Interviewer: The target is a GIY-YIG domain-containing protein from Roseivirga, possibly a single domain of it: MHCVYILYSPSVNRYYVGETAFVSGRLEQHNTGFYKNASTKSASDWELFLEIECIDRSQALKVERFIKQQKSRKFIERLRSEPKIIEDILLRFS

The starting binder is a nanobody of 123 residues: QVQLQESGGGLVQAGGSLRLSCAASERTDSLQAMGWFRQAPGREREFLAQIRLLFGFKYYAESVKDRTTISRDNAKNTVYLEMNNLNADDTGIYFCAASDDDDDDDDEETWYWGQGTQVTVSS

A model of the two together, with the target as the first chain:
């Protein structure tokens, strides 16, 4: 099982999109600055905004890329509020 | 760009409550968030609370979440900060902040700032 995860930092007003097999461990690493070259190093108040369960890593990478390509805070917020959109994205990249 | 007008600052007794308001000066169909930061003397500006305007998601700094409430009125362009059980560490300048950019690009500035309002907590 693989997940696309979206983090949000309210202090710097940024979303981060990634993929992993272990979301909880990854969130802690972002908040402690473990990934020094990641865009998340600018803040320490990252929260899990959304987790999307994918069938495998291949689907997770495609979903991650699609979400990143929208470059829209409103789109990301809509994903959490309108779960049908997530279902359609998963079917598209199934 | 958007101008922000804070009100409600001043002198407050320890143990008392703070109620601030912030109005955005422009029609703000493009505004996405409004929130509050503060700056104590000699310290960096600290995030307190934020509300996302499209769906109403609220965020609070861990250090104040148990005694702080952010809200907005039905006009959608005014937000309020309430903070209870104040102490001397809450003294500082409180800034309203807003964001109007949907593009989540790492290269761009994300907050517009108000002028700030002084809050002083006396014992």
């Amino acid at each position: 099982m693989h997940c696309v995860y979206i983090l949000y930092s309210p202090s710097v007003n940024r979303y981060y999109v990634g993929e992993t097999a272990f979301v909880s461990g990854r969130l802690e690493q972002h908040n402690t600055g473990f990934y020094k070259n990641a865009s998340t190093k600018s803040a320490s108040d990252w929260e899990l905004f959304l987790e999307i369960e994918c069938i495998d890593r291949s689907q997770a990478l495609k979903v991650e890329r699609f979400i990143k390509q929208q470059k829209s805070r409103k789109f990301i917020e809509r994903l959490r509020s309108e779960p049908k959109i997530i279902e359609d994205i998963l079917l598209r990249f199934s | 760009q958007v101008q922000l007008q804070e009100s409600g600052g001043g002198l407050v007794q320890a143990g008392g409550s703070l109620r601030l308001s912030c109005a955005a000066s422009e029609r703000t169909d493009s505004l996405q968030a409004m929130g509050w930061f503060r700056q104590a003397p000699g310290r960096e500006r600290e995030f307190l609370a934020q509300i996302r305007l499209l769906f109403g998601f609220k965020y609070y700094a861990e250090s104040v979440k148990d005694r702080t409430t952010i809200s907005r009125d039905n006009a959608k362009n005014t937000v309020y900060l309430e903070m209870n059980n104040l102490n001397a560490d809450d003294t500082g300048i409180y800034f309203c902040a807003a964001s109007d950019d949907d593009d989540d690009d790492d290269d761009e500035e994300t907050w517009y700032w108000g002028q700030g309002t002084q809050v002083t907590v006396s014992s």

Where do they meet?

Designer: On the target's strand and loop residues around Y8 to Y15, and on a neighboring, largely helical stretch from K71 to E82. The binder mainly presents CDR2 and an aspartate-rich CDR3. Numbering is sequential along each chain and follows no antibody scheme. Structures and outcomes are computed rather than measured, with each mutation's effect inferred from a model's assessment of the interface.

Interviewer: The first step pairs R52D in CDR2 with T110Q in CDR3. What happens?

Designer: The modelled interaction gets far weaker, and no reliable pose emerges. Binder R52 starts with hydrogen bonds to target Y8 and N13 and a salt bridge to E77, while binder T110 hydrogen-bonds to the target's V12 backbone. An aspartate facing E77 could be repelled, but the two mutations cannot be separated here.

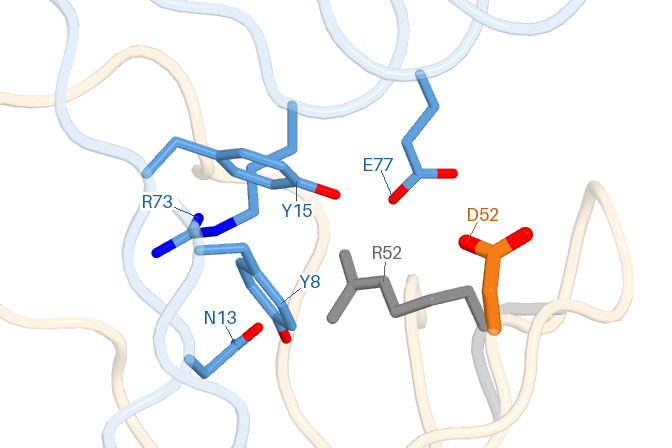
R52D overlaid on the baseline pose near target Y8, N13 and E77, with the old side chain gray, the new one orange and target residues blue. Dashes in these pictures mark polar contacts in a single prediction; the description keeps to bonds found in a majority of the models.

Interviewer: What about F55P, also in CDR2?

Designer: It is computed to be highly unfavorable, leaving the binder's placement uncertain. The phenylalanine lies against target E77, R78 and S81. Proline probably gives up that coverage of the helix and may distort the loop.

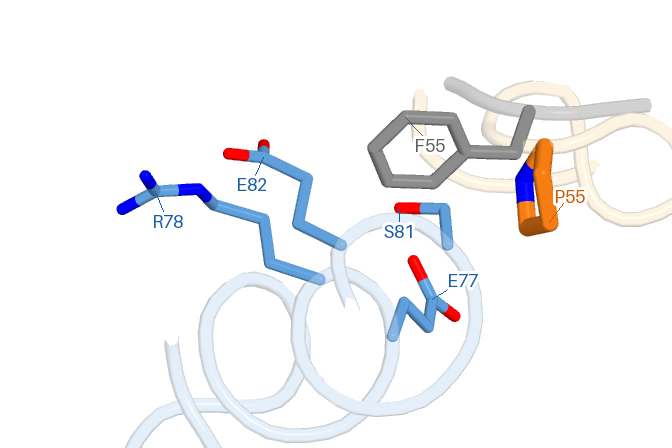
F55P beside target E77, R78 and S81.

Interviewer: And D101Y in CDR3?

Designer: The modelled interaction weakens. The backbone hydrogen bond from binder D101 to target R73 disappears. Tyrosine rests against target K74 instead, and binder E109 picks up contacts with V12 and N13, but these apparently do not compensate.

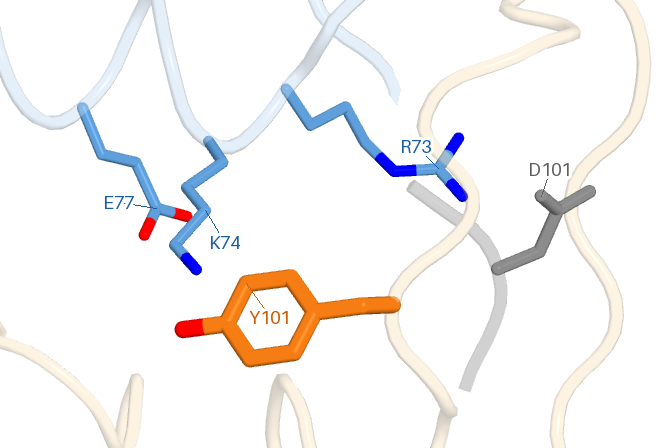
D101Y near target R73 and K74.

Interviewer: How does Y59N in CDR2 fare?

Designer: It is computed to be very unfavorable, with no trustworthy pose. The tyrosine ring sits against target Y8 and P10, and a small, polar asparagine is probably a poor partner for those rings.

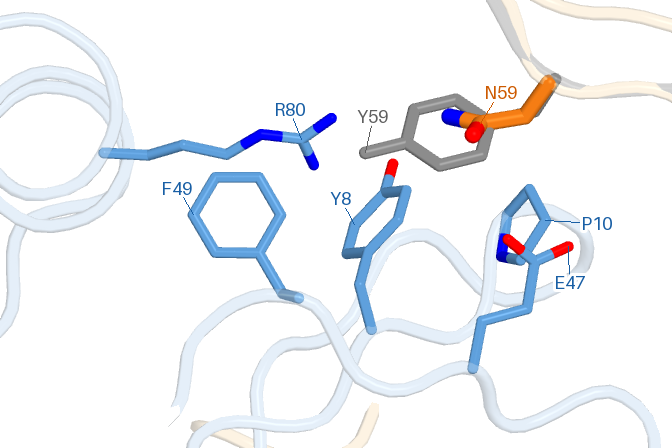
Y59N overlaid on the baseline pose near target Y8 and P10.

Interviewer: What does D104I do in CDR3?

Designer: The modelled interaction gets stronger, and this becomes the baseline. The aspartate has a salt bridge to target R73 and a hydrogen bond to the Y15 backbone. Isoleucine gives up both and nestles against target K71, S72, R73 and I76, while binder E109 gains contact with V12. Lysine and arginine have long hydrocarbon stems, so together with I76 they plausibly form a patch that suits a nonpolar side chain.

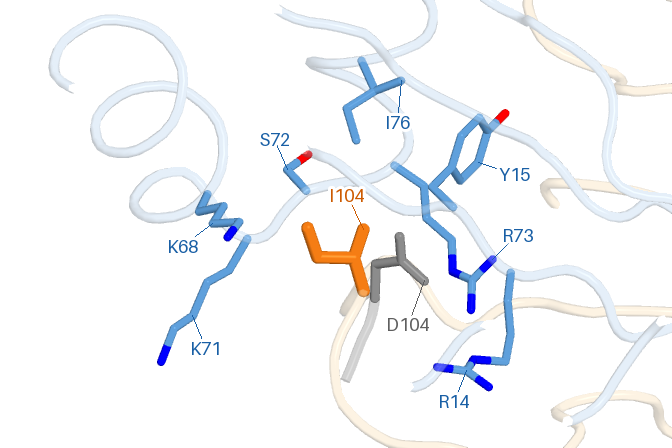
D104I among target Y15, K71, S72, R73 and I76.

Interviewer: With I104 in place, what about nearby D102Q?

Designer: That is computed to be unfavorable. Binder D102 hydrogen-bonds to target S72 and the backbone of R73 and K74, whereas glutamine keeps only a bond from its own backbone to R73. Neighbors suffer too: binder D101 loses its bond to R73, and I104 its contact with S72. The short aspartate seems to hold this loop against the start of the target helix.

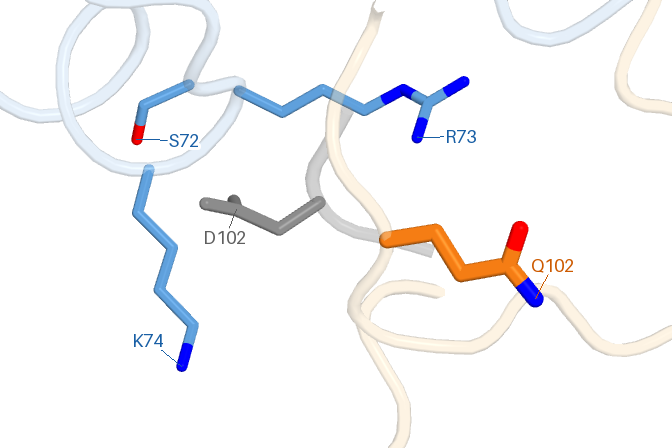
D102Q beside target S72, R73 and K74.

Interviewer: Back in CDR2, what comes of R52I?

Designer: A much weaker modelled interaction. Isoleucine only grazes target Y8, N13 and E77, and cannot make arginine's hydrogen bonds or salt bridge. Binder Q32, D102 and W111 also lose contacts, which a new bond from D107 to target R14 evidently does not offset.

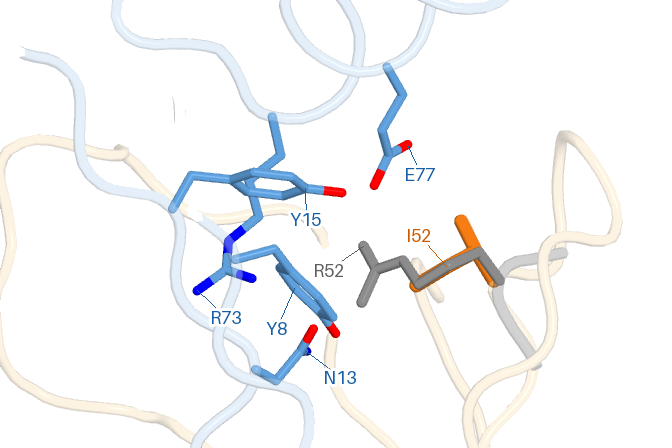
R52I near target Y8, N13 and E77.

Interviewer: Next is Q50E/S99T, spanning CDR2 and CDR3.

Designer: The pair is computed to be strongly unfavorable, and the pose becomes unreliable. Binder Q50 hydrogen-bonds to target Y8 and the P10 backbone, and binder S99 to target N13. Glutamate lacks the amide group that can donate to a backbone carbonyl, and threonine adds a methyl that might crowd its surroundings. Either or both could be responsible.

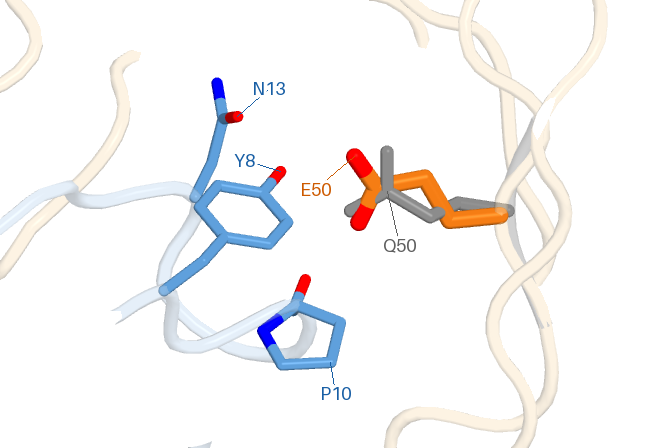
Q50E overlaid on the baseline pose near target Y8, P10 and N13.

Interviewer: And F57Q/D107N, in the same two loops?

Designer: The modelled interaction gets weaker. Binder F57 covers target F49, E77 and R80, but glutamine merely brushes R80, and binder Q50 loses its packing against Y8. N107 gains a backbone hydrogen bond to target R14. Losing the ring is the likelier cause, though this step does not isolate it.

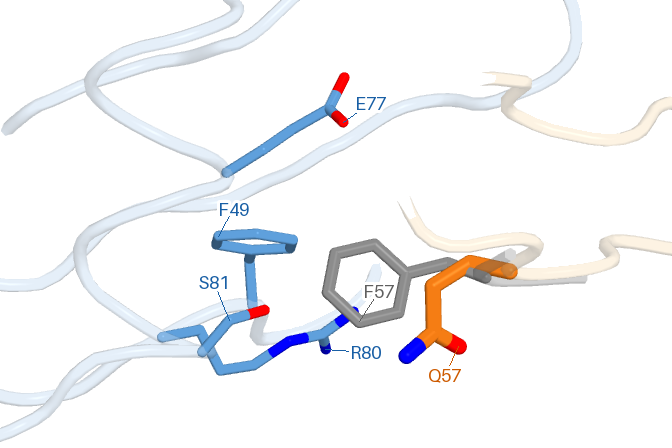
F57Q near target F49, E77 and R80.

Interviewer: What happens with R52N?

Designer: It is computed to be very unfavorable. Asparagine hydrogen-bonds to target E77, but the salt bridge and the links to Y8 and N13 are gone. Binder Q32 also lets go of target K74, and D102 of S72. Polarity alone seems insufficient without arginine's reach and charge.

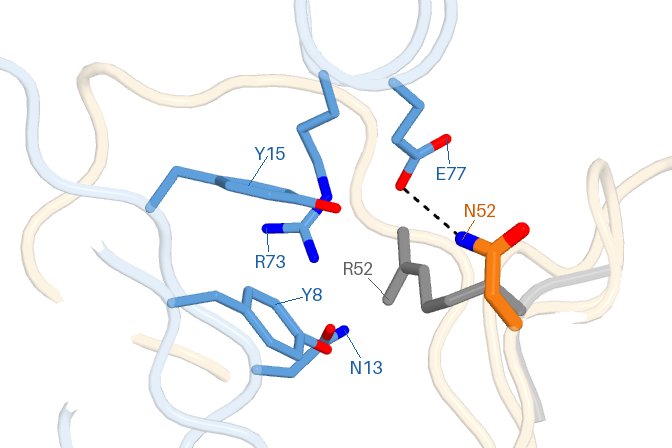
R52N near target Y8, N13 and E77.

Interviewer: And R52E?

Designer: The modelled interaction weakens sharply, with no dependable pose. Glutamate would put a negative charge where arginine pairs with target E77. Repulsion may contribute, but neutral replacements also fare badly, so losing arginine's contacts may be explanation enough.

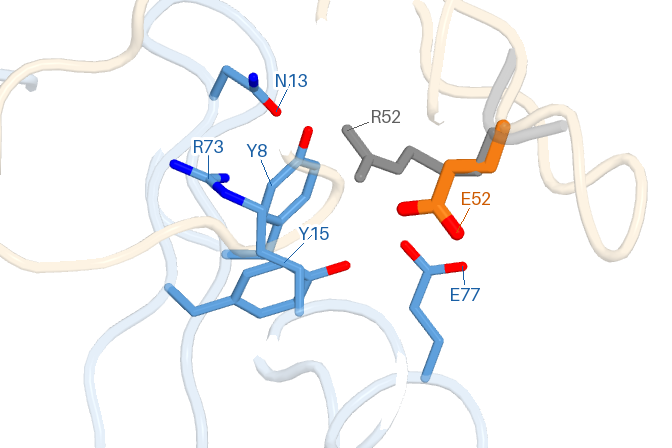
R52E overlaid on the baseline pose near target Y8, N13 and E77.

Interviewer: What about L54D/F57G, both in CDR2?

Designer: Together they are computed to be highly unfavorable, and the model cannot settle on a placement. Binder L54 leans on target K74, and F57 on F49, E77 and R80. Both nonpolar side chains go at once, which probably strips away much of the packing, but their shares are unknown.

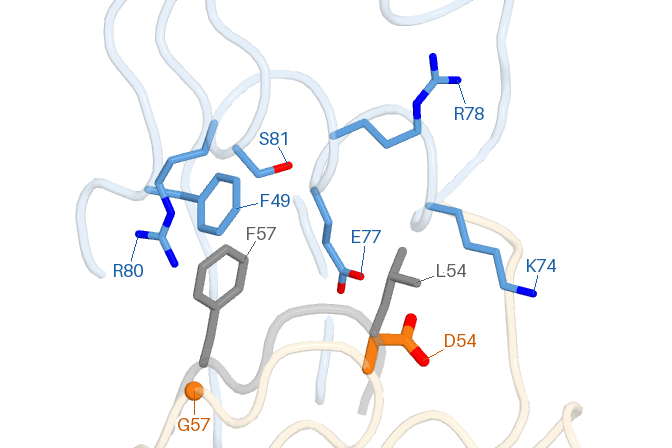
L54D/F57G near target F49, K74, E77 and R80.

Interviewer: How does F57W turn out?

Designer: The modelled interaction strengthens, so W57 joins I104 in the baseline. Tryptophan keeps the contacts with target F49, E77 and R80 and extends to S81. Binder Y59 now reaches target E47 and D107 bonds to R14, although E109 leaves V12. The larger ring appears to cover this surface more fully, consistent with the poorer results of the pairs containing glutamine or glycine here.

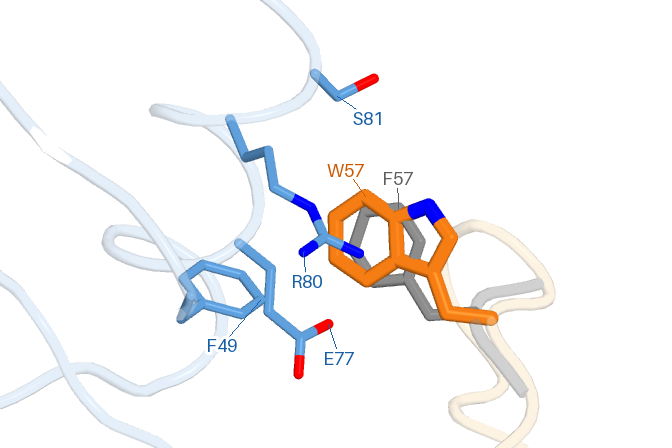
F57W against target F49, E77, R80 and S81.

Interviewer: Returning to CDR3, what about D101N?

Designer: It is computed to be about neutral, and the baseline keeps D101. The hydrogen bond to target R73 comes from the binder's backbone and survives the swap, suggesting that the negative charge matters little.

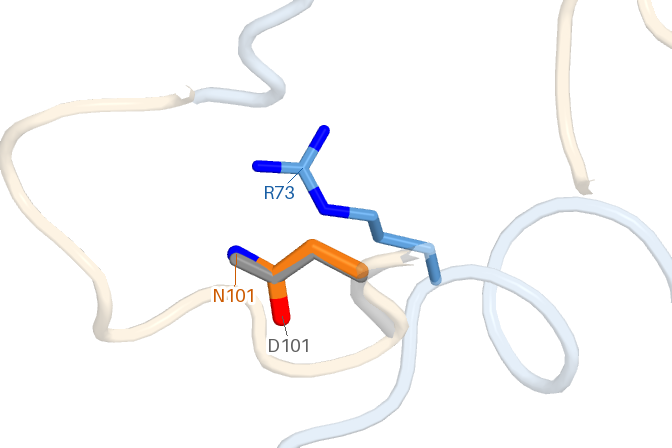
D101N beside target R73.

Interviewer: What does Q32Y/F55Y do, in CDR1 and CDR2?

Designer: The modelled interaction gets weaker. Binder position 32 still touches target K74, and position 55 still lies on E77, R78 and S81. With the same partners before and after, the contacts do not explain the decline.

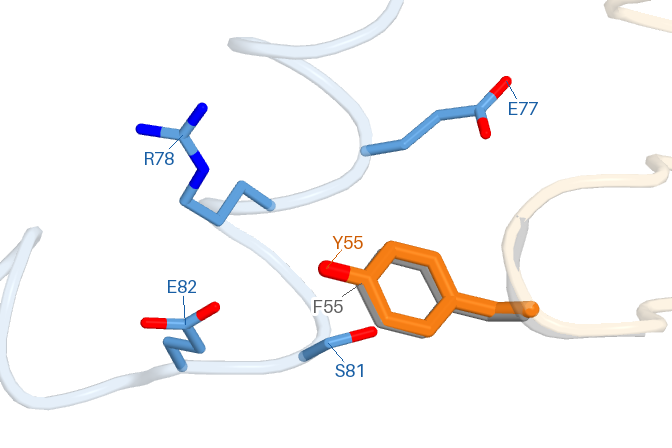
F55Y near target E77, R78, S81 and E82.

Interviewer: And Y59V?

Designer: It is computed to be strongly unfavorable, without a credible pose. In this baseline the tyrosine spans target Y8, P10 and E47. Valine is nonpolar but short, and since asparagine also fares badly, the ring's breadth seems to be what counts.

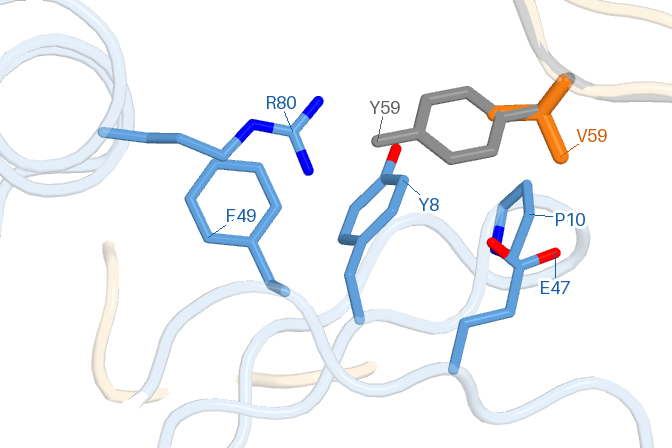
Y59V overlaid on the baseline pose near target Y8, P10 and E47.

Interviewer: What about Q32L/F55Y?

Designer: That pair is computed to be favorable, and both mutations enter the baseline. Binder L32 rests on target K74, while Y55 keeps the packing on E77, R78 and S81 and adds a hydrogen bond to E82. Binder D107 loses its bond to R14. Only position 32 differs from Q32Y/F55Y, so leucine is predicted to beat tyrosine there, perhaps by fitting the lysine's stem better. Neither mutation appears alone, so the gain over the previous baseline belongs to the pair.

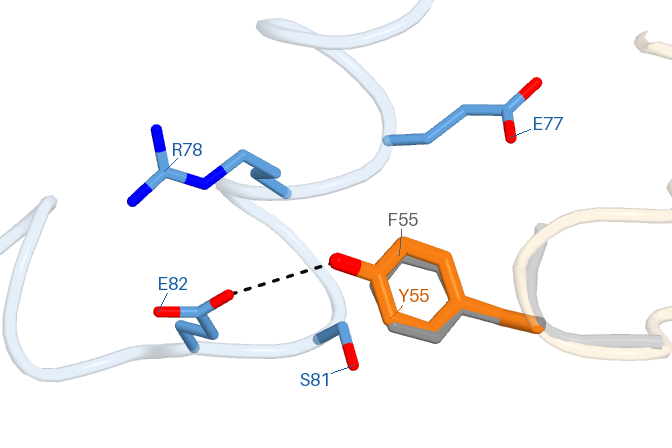
F55Y, from the Q32L/F55Y pair, beside target E77, R78, S81 and E82.

Interviewer: How does R52S fare on that baseline?

Designer: The modelled interaction gets far weaker, and the pose is again uncertain. Serine is presumably too short to bridge target Y8, N13 and E77, and it has no charge for the salt bridge.

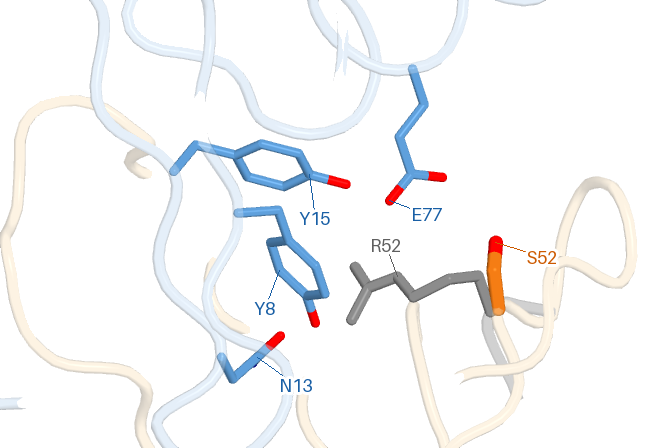
R52S overlaid on the baseline pose near target Y8, N13 and E77.

Interviewer: And D101E?

Designer: The modelled interaction is essentially unchanged, so D101 stays. The backbone bond to target R73 persists, and a new contact between binder L32 and R73 brings no clear benefit. This position seems to tolerate modest polar side chains that preserve the bond.

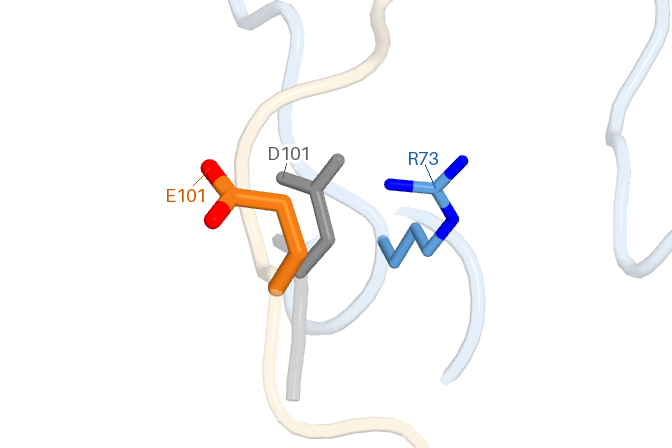
D101E beside target R73.

Interviewer: Which design comes out best overall?

Designer: The one carrying Q32L/F55Y/F57W/D104I. Its modelled interaction is far stronger than the starting design's, and its interface is confidently predicted. That model also shows a hydrogen bond from binder Y59 to target R80 and a salt bridge from binder D105 to target K71.

Its sequence is: QVQLQESGGGLVQAGGSLRLSCAASERTDSLLAMGWFRQAPGREREFLAQIRLLYGWKYYAESVKDRTTISRDNAKNTVYLEMNNLNADDTGIYFCAASDDDDIDDDEETWYWGQGTQVTVSS

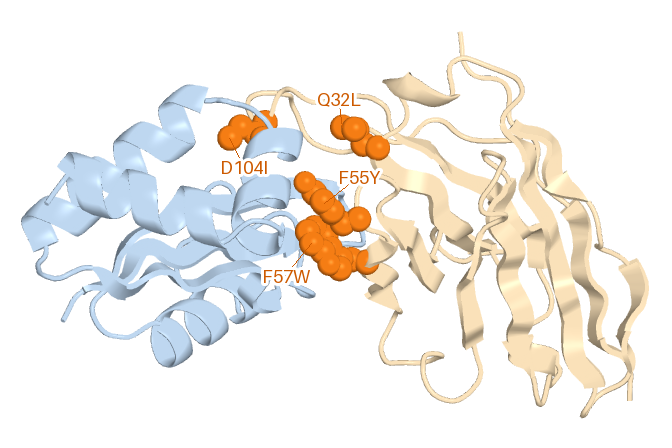
The final complex, with the target pale blue, the binder pale orange and the side chains that differ from the start as orange spheres.

Interviewer: So what does this target want from a binder?

Designer: The predictions favor arginine at binder position 52, linking target Y8, N13 and E77, with aromatic rings around it: tyrosine at 59 on Y8 and P10, tryptophan at 57 over F49 and the helix, and tyrosine at 55 in combination with leucine at 32. In CDR3 they favor aspartate at 102 against target S72 to K74, and nonpolar isoleucine at 104 beside I76, even at the cost of a salt bridge. Position 101 accepts aspartate, asparagine or glutamate.

They disfavor replacing R52, shrinking the rings at 55, 57 or 59, swapping D102 for glutamine, and putting tyrosine at 101, or at 32 alongside Y55. Binder Q50, L54, S99 and T110 change only within unfavorable pairs, so keeping them is the cautious reading of the predictions.